User: How can a binder cover a patch of greasy helices while accommodating the charged lysines around it? That is the problem at this site on Variable large protein.

Target sequence: MKVSLSALKKIKHSDAVNVIGTLGTIVESAKAVNSVQEYKGKDKVNKGLSGASKALEIAAVILNILK

Starting minibinder, 93 residues: SFKRFLRKAADYLERILDAKDNGDDREAKRLLKELLKLIDKYREENADGSVSEPIREFVDELADGVELAIEDPSQGNFNIDIFYHIVIILLQN

Modelled complex:
């Protein structure tokens, strides 16, 4: 789902932090589910999910600095 | 600046997601490669430590994610979508 730049400019800082946290929980849940699966390419998917999770943690740090 | 970089990255990410939605994997891959060039240029321009560690780390994670998506555009959709949302949220602040 895409969100236009205009629409997101109206989101409060506290809402942005909450969205980042929610996305982080979703990504970590996806990692846990994927980790118990057996298929070719599983490790690449986990690597991508770990990268996304790390990026979300960093985004939270960046938002806190900008506060 | 980081915000200018984020604006350009957001445009590429949006166009990548549009191409993927249209099933145009060739265009998505072309745009991913262009985005990687933008990222690498930003990393080179700021290699002297002019940006904070969190910003550098974020840009590095974005580069890694884009590289993975180039290797297999059909499997990178979720990660690209996550990066797009992060970039948009950061632009608001």
């Amino acid at each position: 789902m895409k969100v236009s730049l205009s629409a997101l400019k109206k989101i409060k800082h506290s809402d942005a932090v909450n969205v980042i946290g929610t996305l982080g929980t979703i990504v970590e849940s996806a990692k846990a589910v994927n980790s118990v699966q057996e298929y070719k390419g599983k490790d690449k998917v986990n690597k991508g999910l770990s990268g996304a999770s790390k990026a979300l943690e960093i985004a939270a740090v960046i938002l806190n600095i900008l506060k | 600046s980081f915000k200018r970089f984020l604006r350009k990255a957001a445009d590429y990410l949006e166009r990548i997601l549009d191409a993927k939605d249209n099933g145009d994997d060739r265009e998505a891959k072309r745009l991913l490669k262009e985005l990687l060039k933008l990222i690498d240029k930003y990393r080179e321009e700021n290699a002297d430590g002019s940006v904070s560690e969190p910003i550098r780390e974020f840009v590095d994670e974005l580069a890694d994610g884009v590289e993975l998506a180039i290797e297999d555009p059909s499997q990178g959709n979720f990660n690209i979508d996550i990066f797009y949302h992060i970039v948009i949220i950061l632009l608001q602040n």

Model: It has to fit nonpolar surfaces together while leaving charges solvated or paired. This binder relies mainly on its third and fourth helices. All structures and binding changes here are computed predictions, not measurements. Each mutant is compared with the parent, the best design so far.

User: What's the verdict on swapping binder Glu14 to Asp?

Model: Neutral: predicted binding is unchanged. Neither acid holds a steady target contact from this spot in helix 1, so shortening it seems to cost little. The parent stays.

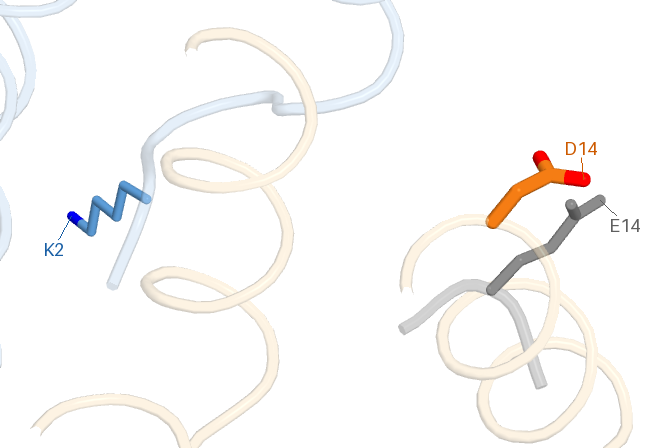
Glu14 to Asp near target Lys2, with the old side chain gray, the new one orange and target residues blue. Each close-up shows one of several predicted models, with close polar atoms joined by dashes; the text goes by what most predictions agree on, which may be fewer bonds.

User: Is the mutant with Ala10 to Lys, Glu61 to Ala and Gln92 to Leu predicted to bind more strongly?

Model: No, predicted binding is weaker. In the parent, Ala10 has no steady contact, Glu61 rests against target Lys54, and Gln92 hydrogen-bonds to the target's Leu8 backbone. Leucine's side chain cannot make that bond, but the mutant cannot be placed reliably and no single swap can be blamed.

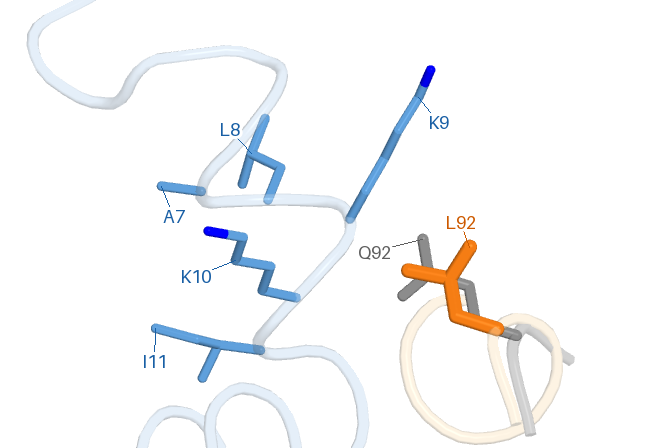
Gln92 to Leu beside target Leu8 and Lys9.

User: Would Gln92 to Trp alone make a stronger or weaker candidate?

Model: Neither; it is modelled as equivalent. At the end of helix 4, tryptophan loses the hydrogen bond but keeps contact with target Lys9 and reaches target Leu5, perhaps an even trade.

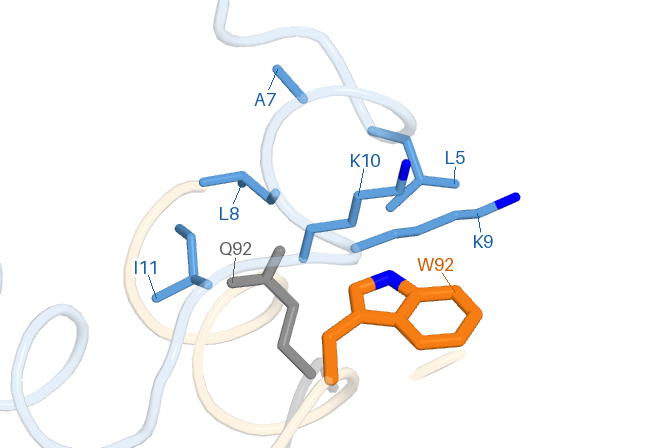
Gln92 to Trp with target Leu5, Leu8 and Lys9.

User: Does the Gly76 to His mutant bind more tightly or more loosely than the parent?

Model: More tightly, by prediction. Glycine, in the loop before helix 4, has no steady contact, whereas histidine lies against target Lys44 and Val45. Nearby, binder Phe78 gains target Ile26 and Ala30, and binder Asn79 gains target Leu49. The ring probably extends the interface and helps seat its neighbours. His76 is carried forward.

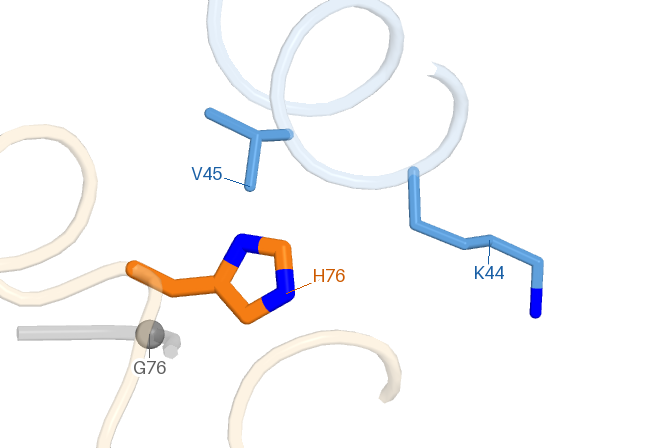
Gly76 to His beside target Lys44 and Val45.

User: What's the verdict on Ile89 to Tyr?

Model: Unfavourable, with weaker predicted binding. This helix 4 isoleucine sits among target Ala16, Val19, Ile20 and Leu63. Tyrosine keeps those partners and hydrogen-bonds to the Ala16 backbone, but binder Ile82 loses target Leu56. The bulky ring may disturb the helix's fit.

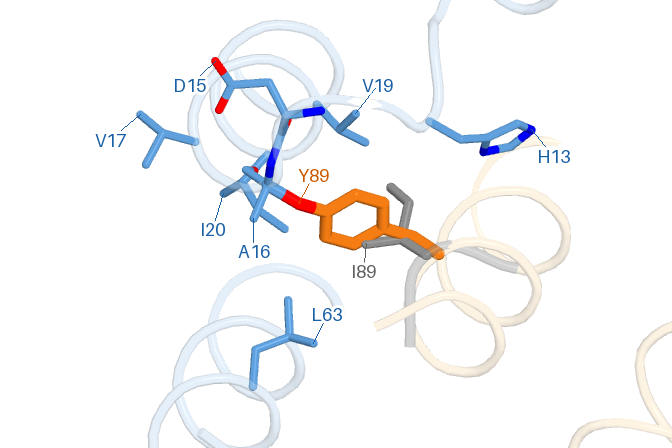
Ile89 to Tyr among target Ala16, Val19, Ile20 and Leu63.

User: Is His85 to Glu predicted to strengthen binding?

Model: No, it appears comparable. On helix 4, histidine grazes target Leu23, while glutamate meets target Leu5 and Leu8. Binder Ile89 loses target Ala16, possibly offsetting any gain, and His85 stays.

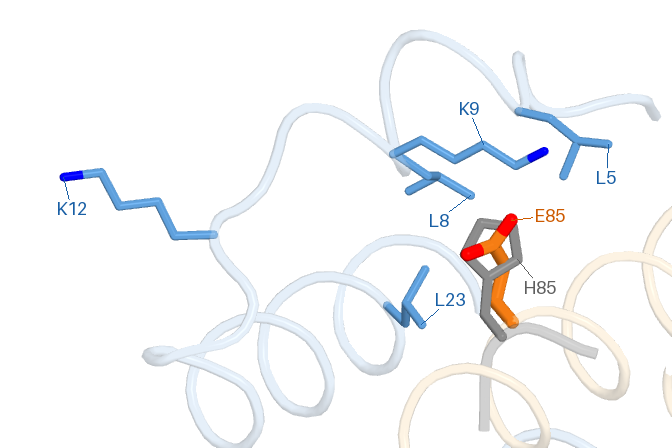
His85 to Glu with target Leu5, Leu8 and Leu23.

User: Would Pro54 to Gln, Ile86 to Tyr and Ile89 to Gly together make a stronger or weaker candidate?

Model: Far weaker, the prediction suggests, with no dependable bound arrangement. In the parent, Pro54 on helix 3 meets target Val61 and Ile65, and Ile86 on helix 4 meets target Ala55 and Leu56. Added polarity at 54, crowding at 86 and an emptied pocket at 89 could each contribute.

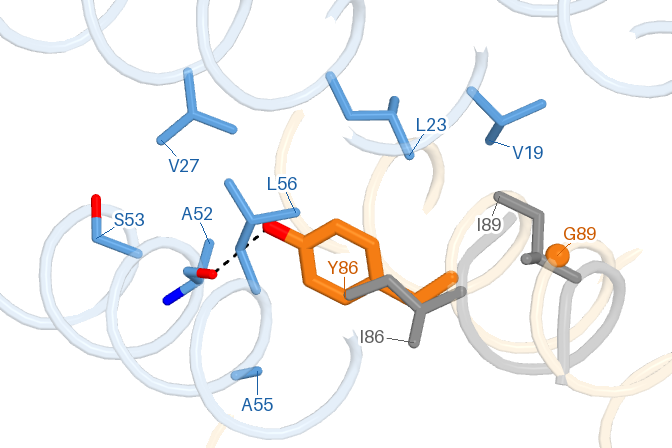
Ile86 to Tyr and Ile89 to Gly with target Val19, Ala55 and Leu56.

User: With Asp21 to Met, Leu68 to Glu and His76 to Met, is binding tighter or looser?

Model: Looser, as modelled. Met21 brushes target Lys2, where aspartate had no steady partner, and Glu68 replaces packing against target Lys47 with a salt bridge. Met76 gives up histidine's hold on target Lys44 and Val45, and binder Asn79 loses target Leu49. That fits the earlier benefit of His76, though the swaps aren't separated here.

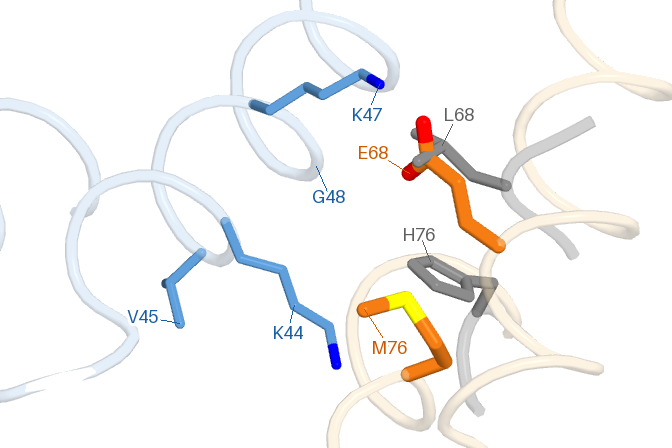
Leu68 to Glu and His76 to Met near target Lys44, Val45 and Lys47.

User: What's the verdict on Glu61 to Leu?

Model: Neutral, with binding expected to stay level. Leucine keeps this helix 3 position against target Lys54 and adds target Ala55, so the negative charge seems dispensable.

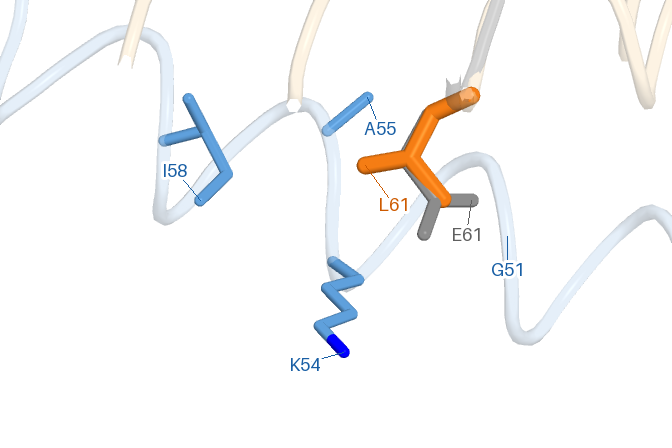
Glu61 to Leu beside target Lys54 and Ala55.

User: Is the mutant with Ile55 to Leu, Phe58 to Ile and Leu90 to His predicted to bind more strongly?

Model: No, predicted binding is far weaker, and its placement is uncertain. All three original residues press on target Ile62, with Phe58 also covering target Ala55, and Leu90 target Ala59 and Leu63. Reshaping this greasy cluster while inserting a polar ring plausibly spoils it.

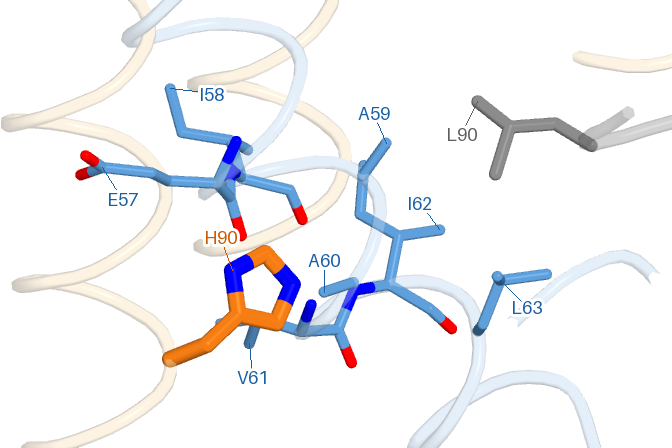
Leu90 to His, overlaid on the parent's pose, near target Ala59, Ile62 and Leu63.

User: Would Asn79 to Ser make a stronger or weaker candidate?

Model: Stronger, according to the prediction. Early in helix 4, asparagine lies against target Gly48 and Leu49, while serine only skims those and target Ala52. Lighter contact doesn't itself explain the gain, though a small side chain may fit more easily this close to the target helix. Ser79 joins the parent.

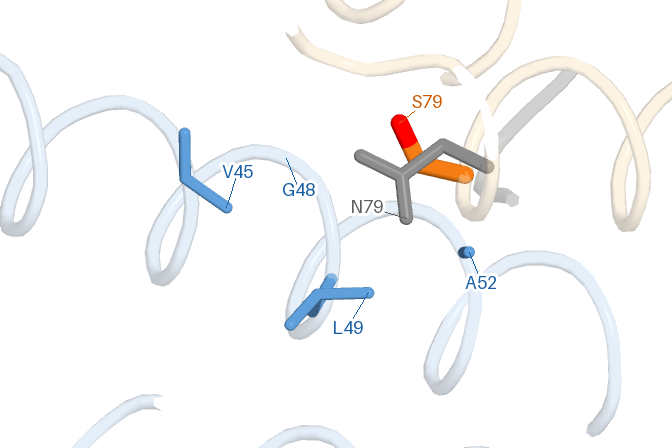
Asn79 to Ser facing target Gly48, Leu49 and Ala52.

User: Does Glu71 to Gln tighten or loosen binding?

Model: Neither; it is predicted to bind about as well. The salt bridge from helix 3 to target Lys44 becomes a hydrogen bond, which apparently suffices. Glu71 stays.

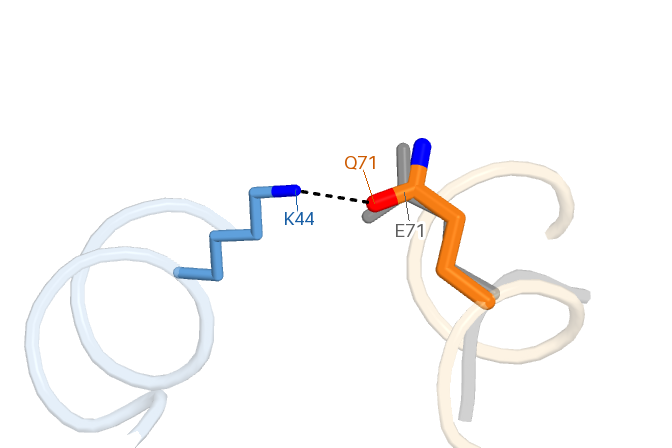
Glu71 to Gln beside target Lys44.

User: What's the verdict on His85 to Asn, Ile89 to Val and Asn93 to Ile?

Model: Very favourable: predicted binding improves greatly. Position 85 shifts from target Leu8 in this parent to Leu23. Val89 meets target Ala16, Val19 and Ile20, where isoleucine meets only Ile20. At the binder's tip, Ile93 keeps target Leu63 and adds Leu66, and the backbones of binder Leu91 and Ile93 hydrogen-bond to target Lys10.

Binder Ala10 also gains target Leu5, although binder Lys3 approaches the like charge of target Lys10. The end of helix 4 seems better seated, but the credit belongs to the set. All three swaps are carried forward.

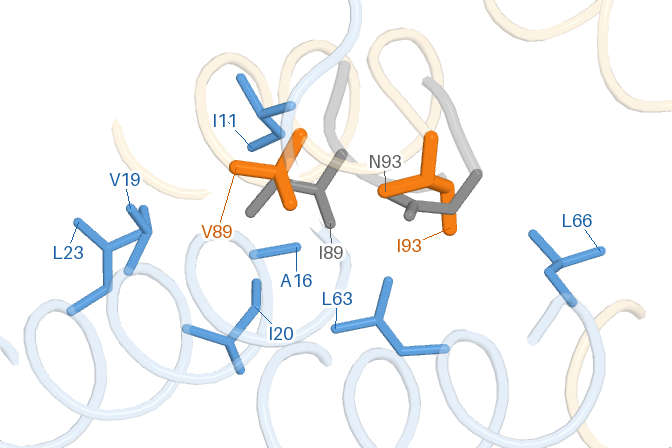
Asn93 to Ile and Ile89 to Val with target Ala16, Val19, Ile20, Leu63 and Leu66.

User: Is the mutant with Leu90 to Ala, Gln92 to Ile and Ile93 to Asn predicted to bind more strongly?

Model: No, computed binding is far weaker. Alanine loses leucine's packing against target Ile62 and Leu63, leaving only glancing contact. Ile92 still touches target Leu8 and Ile11 but lacks the hydrogen bonds to the target backbone at Lys9 and Ile11. Asn93 bonds to target His13 while giving up target Lys10 and Leu66. Lost packing and lost loop bonds may both matter.

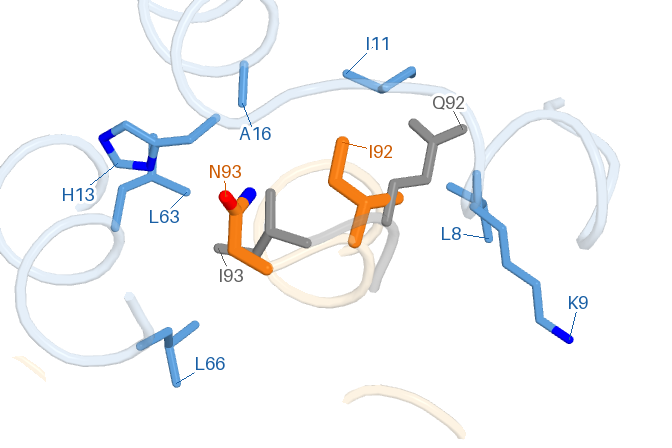
Ile93 to Asn and Gln92 to Ile with target Leu8, Ile11, His13 and Leu63.

User: Would Ser52 to Leu make a stronger or weaker candidate?

Model: Neither; the prediction is equivalent. This loop serine scarcely reaches target Ile65, and leucine settles against it, perhaps too peripherally to matter.

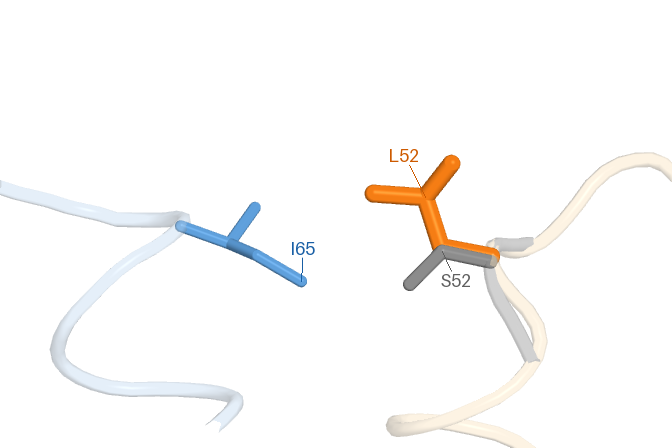
Ser52 to Leu beside target Ile65.

User: Does the Leu68 to Phe mutant bind more tightly or more loosely?

Model: It is expected to bind about as well. Leucine on helix 3 leans on target Lys47, and the ring adds target Lys44 and Gly48. Covering flexible lysines may offer little reward.

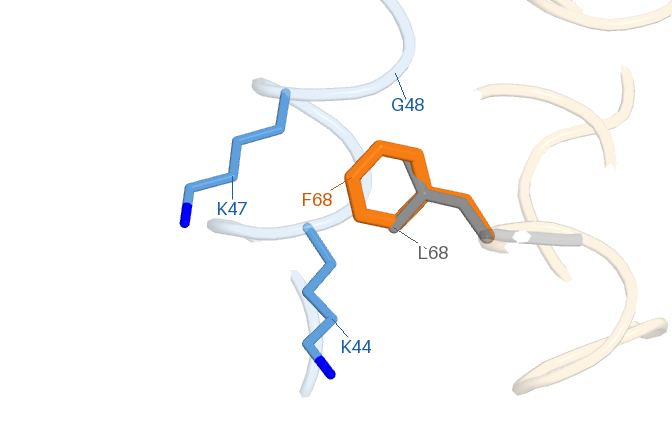
Leu68 to Phe with target Lys44, Lys47 and Gly48.

User: What's the verdict on Asp18 to Trp?

Model: Neutral, with predicted binding unchanged. Aspartate on helix 1 just brushes target Met1, and tryptophan finds no lasting partner. Binder Asn85 loses target Leu23 without evident cost. The parent stays.

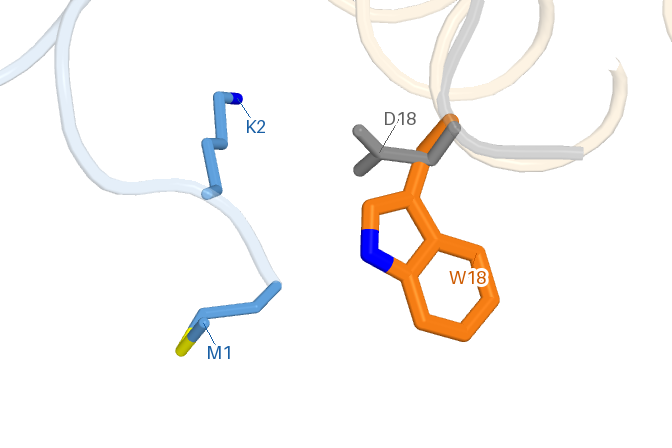
Asp18 to Trp near target Met1 and Lys2.

User: Which design ranks best overall?

Model: The one carrying Gly76 to His, Asn79 to Ser, His85 to Asn, Ile89 to Val and Asn93 to Ile. Its predicted binding is far better than the start's, and its interface is modelled with confidence.

Its sequence: SFKRFLRKAADYLERILDAKDNGDDREAKRLLKELLKLIDKYREENADGSVSEPIREFVDELADGVELAIEDPSQHNFSIDIFYNIVIVLLQI

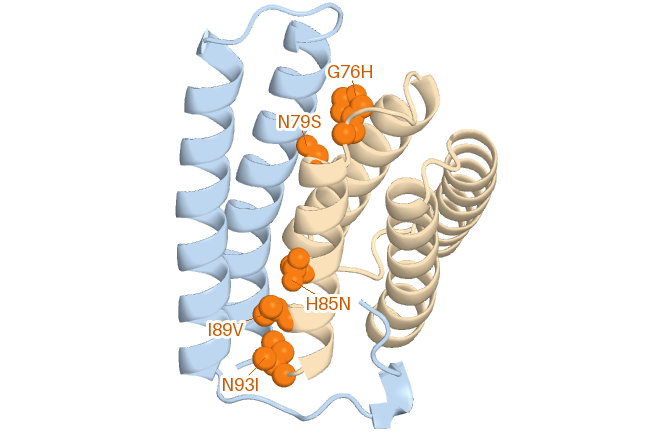
The final complex, with the target pale blue, the binder pale orange and side chains that differ from the start as orange spheres.

User: What does this target want from a binder?

Model: The predictions favour a continuous nonpolar face. On helix 4, binder Phe78, Ile82, Phe83, Ile86 and Val89 cover a surface that includes target Ile20, Val27, Leu49, Ala55 and Leu56. Binder Phe58 and Leu90 converge on target Ile62.

At one end, they favour histidine at binder position 76 and a small serine at 79, which in the final model hydrogen-bonds to the target backbone at Gly48 and Leu49. At the other, they favour binder Asn85, Val89 and Ile93 as a set, with residues 91 to 93 bonding to the target's loop from Lys9 to Ile11.

Binder positions 61, 68 and 71, which face lysines, each tolerate an alternative, and extra bulk at the edges brings no predicted gain at 18, 52 or 68. The predictions argue against tyrosine at 89, and against combinations that strip away the nonpolar core or put polar groups into it.